# Fitting a minibinder to ClpS 2

The site on ATP-dependent Clp protease adapter protein ClpS 2 poses a mixed chemical problem. Phenylalanines and smaller nonpolar residues lie among glutamates, a lysine and an arginine, so a binder has to cover a greasy surface while accommodating charges of both signs.

Target sequence: MSDSPVDLKPKPKVKPKLERPKLYKVMLLNDDYTPREFVTVVLKAVFRMSEDTGRRVMMTAHRFGSAVVVVCERDIAETKAKEATDLGKEAGFPLMFTTEPEE

Starting 66-residue minibinder: SIEALKKKFPEEFAEILETAIETGDTSGARDRRDEKILEMVRIMKGLNPEDREQIKELLIKVLNLL

Every structure and effect on binding here is a computational prediction, not a measurement.

Binder helix 3 initially lies across target Phe38 and Val41, while helix 4 meets the target loop bearing Gly92 and Phe93. Each candidate is built from the current lead and compared with it, and its swaps carry forward only if it takes over.

## Helix 2, outside the contact face

When Ala14Ser is modeled, the complex is destabilized. Neither side chain touches the target steadily, but the salt bridge from binder Lys45 to target Glu90 disappears. Serine suits helices less than alanine, which might matter indirectly.

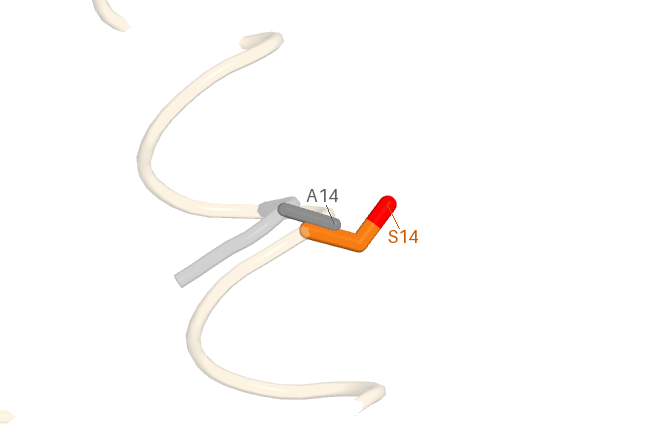
Ala14Ser, with no target residue close enough to draw; close-ups show old side chains in gray, new ones in orange and target residues in blue. Only one of the repeated predictions is pictured each time, with dashes for its possible hydrogen bonds; a bond that most other predictions lack is treated as absent in the text.

Binding-wise, the Ala14Ser/Ile21Glu/Ile55Leu candidate is predicted to be about unchanged, so the starting design stays. None of these positions holds a target contact. The added swaps may offset the serine, though the contacts do not show how.

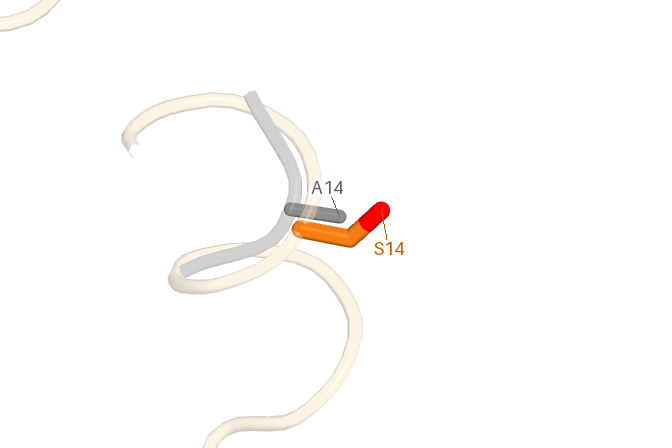
Ala14Ser, with no target residue nearby.

## The hydrophobic patch and its rim

Relative to the current lead, Lys45Tyr/Lys56Ile/Leu63Lys greatly weakens the predicted association, leaving no reliable binding geometry. It removes the charge paired with target Glu90 and the lysine hydrogen-bonded to target Gly92. It also puts a charge where Leu63 covered target Pro35 and Phe38. Any of these could be costly.

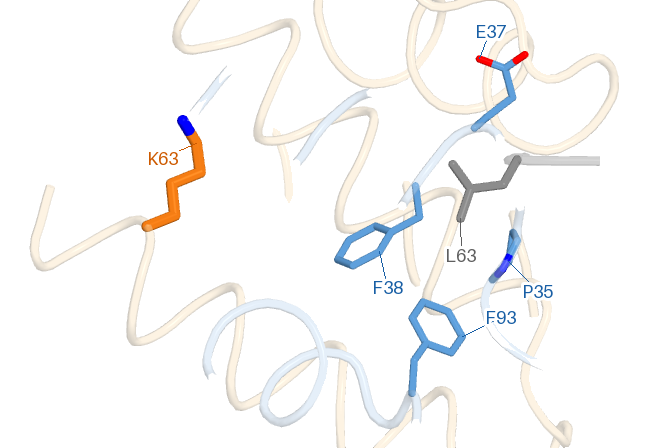
Leu63Lys overlaid on the earlier pose, beside target Pro35, Glu37, Phe38 and Phe93.

Glu11Lys/Ala14Ser/Leu59Phe/Ile60Val appears to improve modeled binding and becomes the current lead. In helix 4, Leu59 and Ile60 touched only target Phe93. Both replacements keep that contact, while Phe59 adds target Phe38 and Val60 adds target Pro35. Broader nonpolar coverage plausibly outweighs losses elsewhere, including binder Asp31's salt bridge to target Lys44, but no swap can be credited individually.

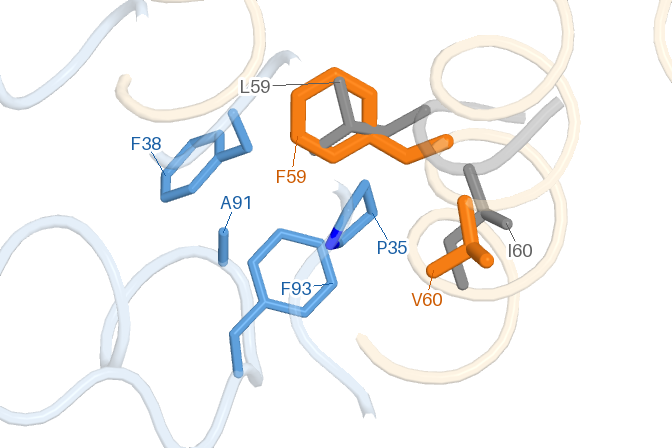
Leu59Phe/Ile60Val with target Pro35, Phe38, Ala91 and Phe93.

For Ile37Met/Val41Phe/Leu66Lys, predicted affinity declines sharply, and the binder's placement becomes uncertain. Binder Ile37 and Val41 both rested against target Phe38, and Leu66 against target Glu37. Phenylalanine may be too bulky for the valine's space.

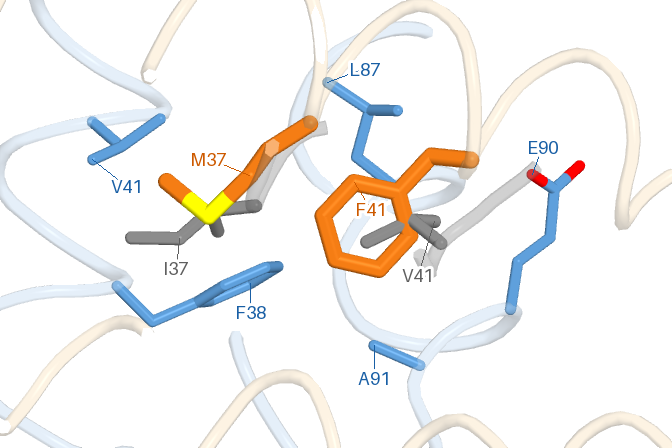
Ile37Met/Val41Phe with target Phe38, Val41, Leu87, Glu90 and Ala91.

Modeling Arg30Ala/Ile37Trp/Met44Ala/Lys56Gln strongly destabilizes the complex, and no dependable pose emerges. The alanines shorten side chains that touched target Glu51 and Ala91, tryptophan may crowd target Phe38, and glutamine may not reproduce lysine's hold on the target loop.

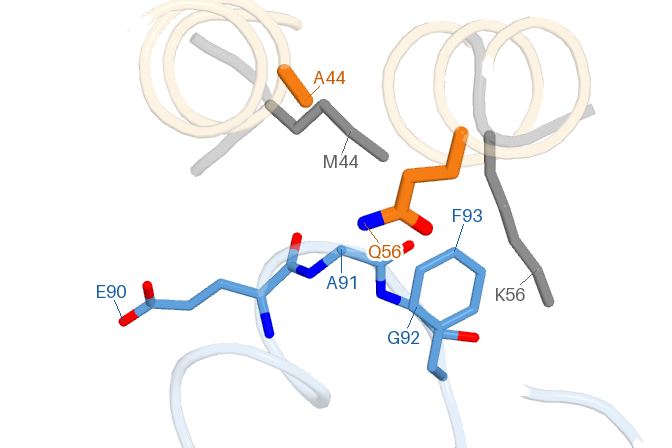
Met44Ala/Lys56Gln overlaid on the earlier pose, beside target Glu90, Ala91, Gly92 and Phe93.

Predicted binding of Glu18Ile/Asp34Asn/Lys56Val is severely impaired, with the docking unresolved. Binder Glu18 had no steady target partner, but Asp34 paired with target Lys44. Asparagine lacks that charge, and valine's side chain cannot hydrogen-bond to target Gly92, so lost polar contacts are a likely cause.

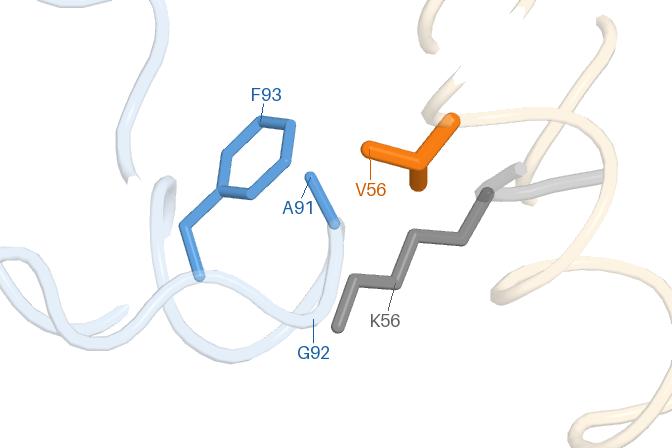
Lys56Val overlaid on the earlier pose, beside target Ala91, Gly92 and Phe93.

## A binder loop and the charged contacts

Compared with the current lead, Thr26Ser strengthens the computed association and is carried forward. This loop position loses a methyl group and has no steady target contact either way. Elsewhere, binder Arg52 gains a hydrogen bond to the backbone of target Glu90, while binder Phe59 leaves target Phe38. The loop may be adjusting how the helices sit.

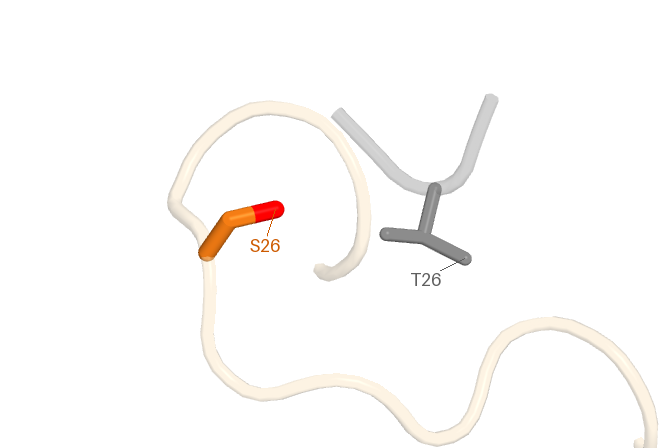
Thr26Ser, with the old binder laid onto the new pose and no target residue nearby.

Asp34Arg/Ile37Ala/Met44Gln/Leu66Val appears to impair modeled binding heavily, giving no trustworthy arrangement. Arginine would bring a positive charge toward target Lys44, turning attraction into repulsion. The other swaps shrink nonpolar contact residues or make them polar, which may compound the damage.

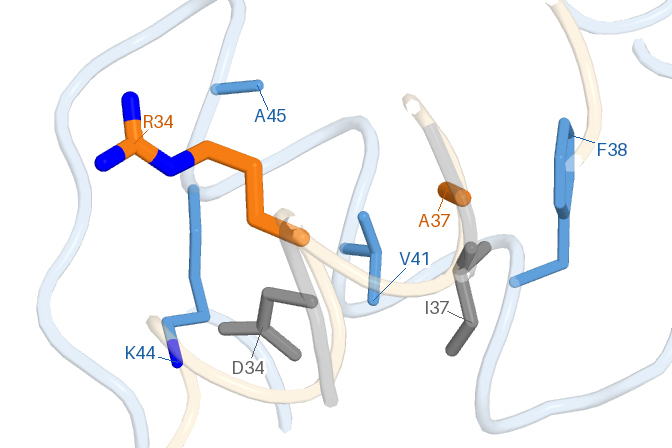
Asp34Arg/Ile37Ala overlaid on the earlier pose, beside target Phe38, Val41, Lys44 and Ala45.

For Lys56Glu, expected affinity falls steeply, and this swap alone leaves the pose in doubt. Lysine lay along target Gly92 and Phe93 and hydrogen-bonded to the glycine's backbone. Glutamate is shorter, and its carboxylate cannot donate a hydrogen bond. The position seems to need lysine's reach and positive donor tip.

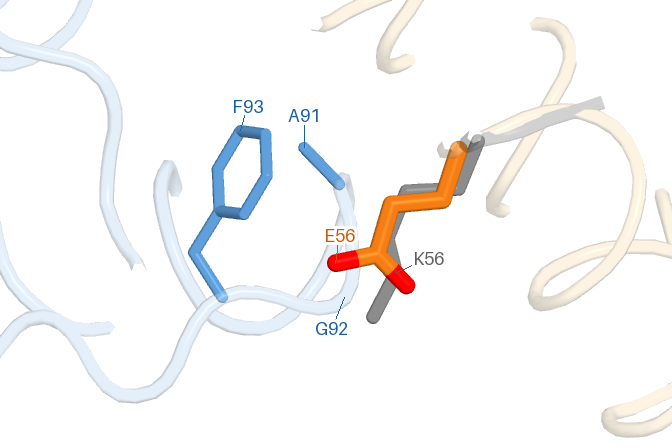
Lys56Glu overlaid on the earlier pose, beside target Ala91, Gly92 and Phe93.

When Arg33Ala/Lys56His/Phe59Ala/Leu63Asn is modeled, the complex is greatly destabilized and has no clear geometry. Besides replacing Lys56, it removes the binder's salt bridge to target Glu37 and much of the nonpolar cover over target Phe93. These effects cannot be separated.

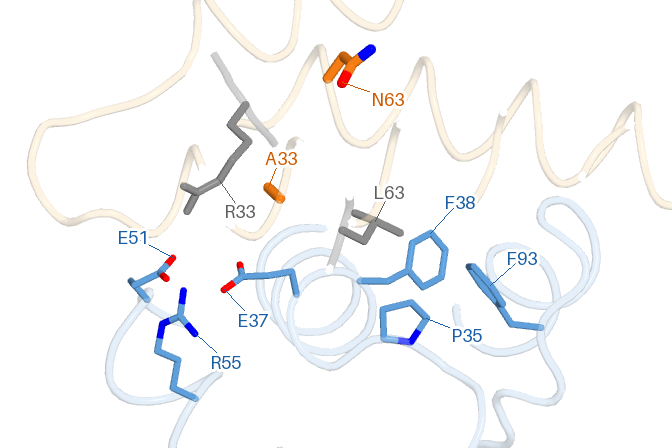
Arg33Ala/Leu63Asn overlaid on the earlier pose, beside target Pro35, Glu37, Phe38, Glu51, Arg55 and Phe93.

## In and around the contact helices

Binding-wise, Leu17Met is predicted to be greatly impaired. Neither residue at this helix 2 position engages the target, yet binder Arg52 loses its hydrogen bond to target Glu90. The effect is presumably indirect, and the contacts do not explain its size.

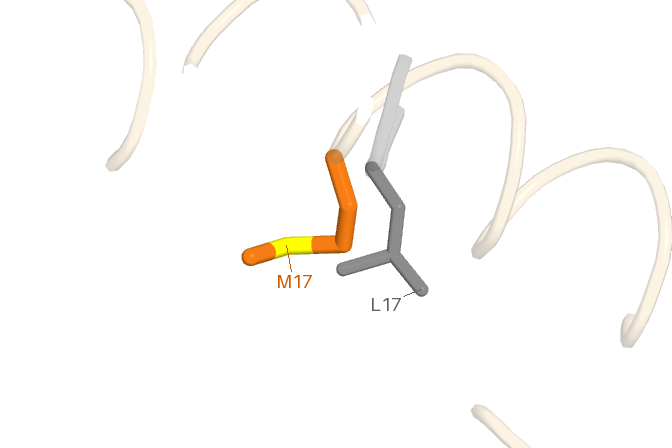
Leu17Met, with no target residue nearby.

Against the current lead, Asp34Asn/Ile37Lys/Phe59Tyr sharply weakens the computed association, and the binder cannot be placed reliably. It neutralizes the partner of target Lys44, brings charge toward target Phe38 and Val41, and adds a hydroxyl near target Phe93. Burying polar groups without partners is costly and may contribute.

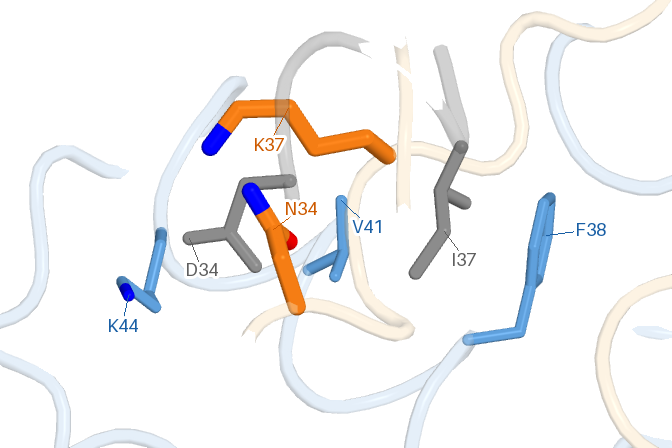
Asp34Asn/Ile37Lys overlaid on the earlier pose, beside target Phe38, Val41 and Lys44.

Gln54Lys appears to impair predicted binding severely, although this helix 4 position makes no lasting target contact. Binder Arg30 gains a salt bridge with target Glu51 but nears the like charge of target Arg55. Binder Phe59 regains target Phe38, while binder Arg52 loses its hydrogen bond. These mixed shifts offer no clear explanation.

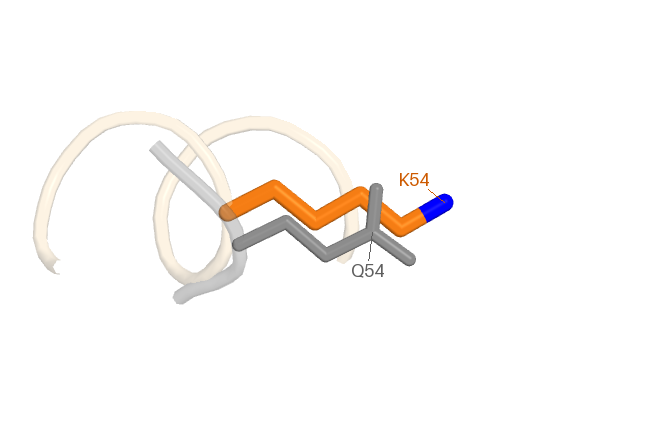
Gln54Lys, with no target residue nearby.

For Met40Gln, computed affinity drops steeply, with no convincing pose. Binder Met40 had no steady target contact, but it belongs to helix 3, which makes many. A polar amide here might disturb the packing that supports that helix.

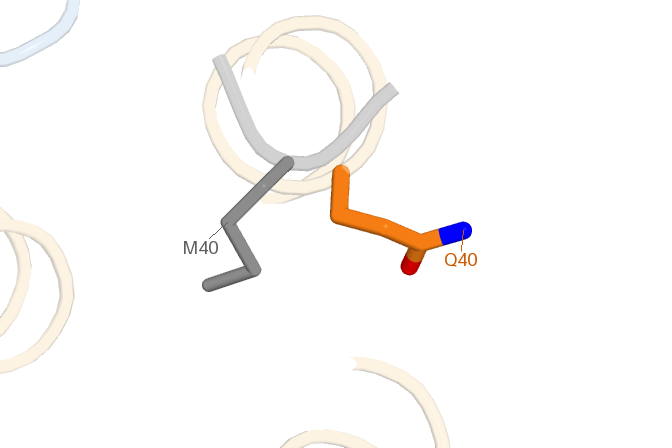
Met40Gln overlaid on the earlier pose, with no target residue nearby.

When Glu15Leu/Leu17Met/Ile21Ala is modeled, the complex is stabilized, making this the current lead. These helix 2 positions remain outside the interface. Binder Leu63 regains target Glu37, while binder Arg52 loses its hydrogen bond, which therefore seems dispensable. Leu17Met was harmful alone, so its companions may change how the helix packs.

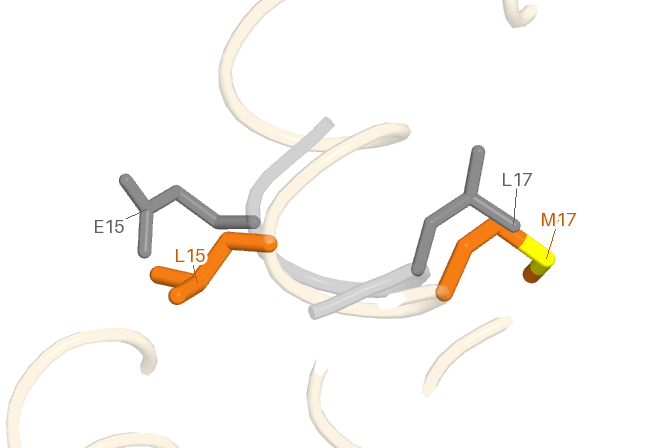
Glu15Leu/Leu17Met, with no target residue nearby.

## Helix 4 and the target's loops

Predicted binding of Asp34Asn/Phe59Met/Asn64Asp is heavily impaired, and the orientation is uncertain. The charge facing target Lys44 and the ring against target Phe93 are both removed. Binder Asn64 only grazed target Pro35, so the other swaps seem likelier causes.

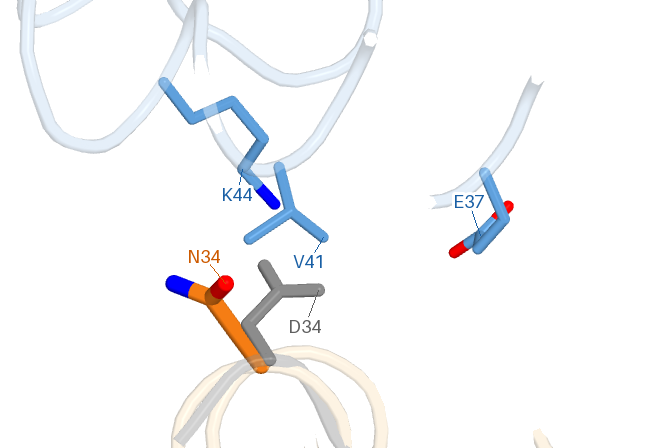
Asp34Asn overlaid on the earlier pose, beside target Glu37, Val41 and Lys44.

Relative to the current lead, Arg30Lys/Arg52Tyr/Leu63Phe/Leu66Tyr greatly weakens the modeled association, yielding no credible pose. Binder Arg52 only brushed target Glu90, whereas binder Leu63 nestled among target Pro35, Glu37, Phe38 and Phe93. Rings at binder positions 63 and 66 may overcrowd that region.

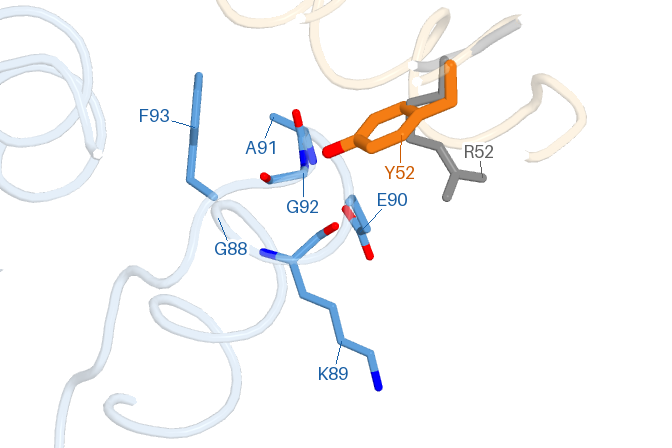
Arg52Tyr overlaid on the earlier pose, beside target residues Gly88 through Phe93.

## What the site asks of a binder

The best design carries Glu11Lys/Ala14Ser/Glu15Leu/Leu17Met/Ile21Ala/Thr26Ser/Leu59Phe/Ile60Val. It is predicted to bind far better than the start, through a confidently modeled interface.

Final sequence: SIEALKKKFPKEFSLIMETAAETGDSSGARDRRDEKILEMVRIMKGLNPEDREQIKELFVKVLNLL

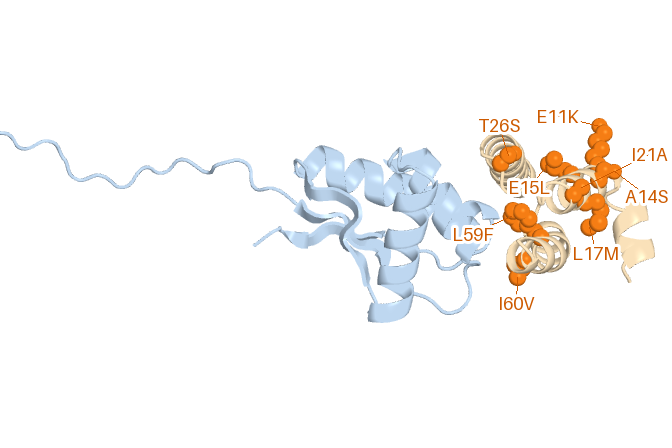
The final complex, with the target pale blue, the binder pale orange and side chains that differ from the start as orange spheres.

The predictions favor moderately sized nonpolar side chains on binder helix 3: Ile37, Leu38, Val41 and Met44 together cover target Phe38, Val41 and Ala91. On helix 4, they favor Phe59, Val60 and Leu63 around target Phe93.

Among polar contacts, the clearest preference is for binder Lys56 at the backbone of target Gly92. The favored designs also keep binder Arg33, Asp34 and Lys45 opposite target Glu37, Lys44 and Glu90, respectively, though these were only changed alongside other swaps.

The predictions argue against replacing binder Lys56, and against Met40Gln and Gln54Lys despite their lack of direct contacts. Less certainly, since the evidence comes from combined swaps, they disfavor removing the negative charge at binder position 34 or putting polar, charged or aromatic side chains at positions 37 and 63.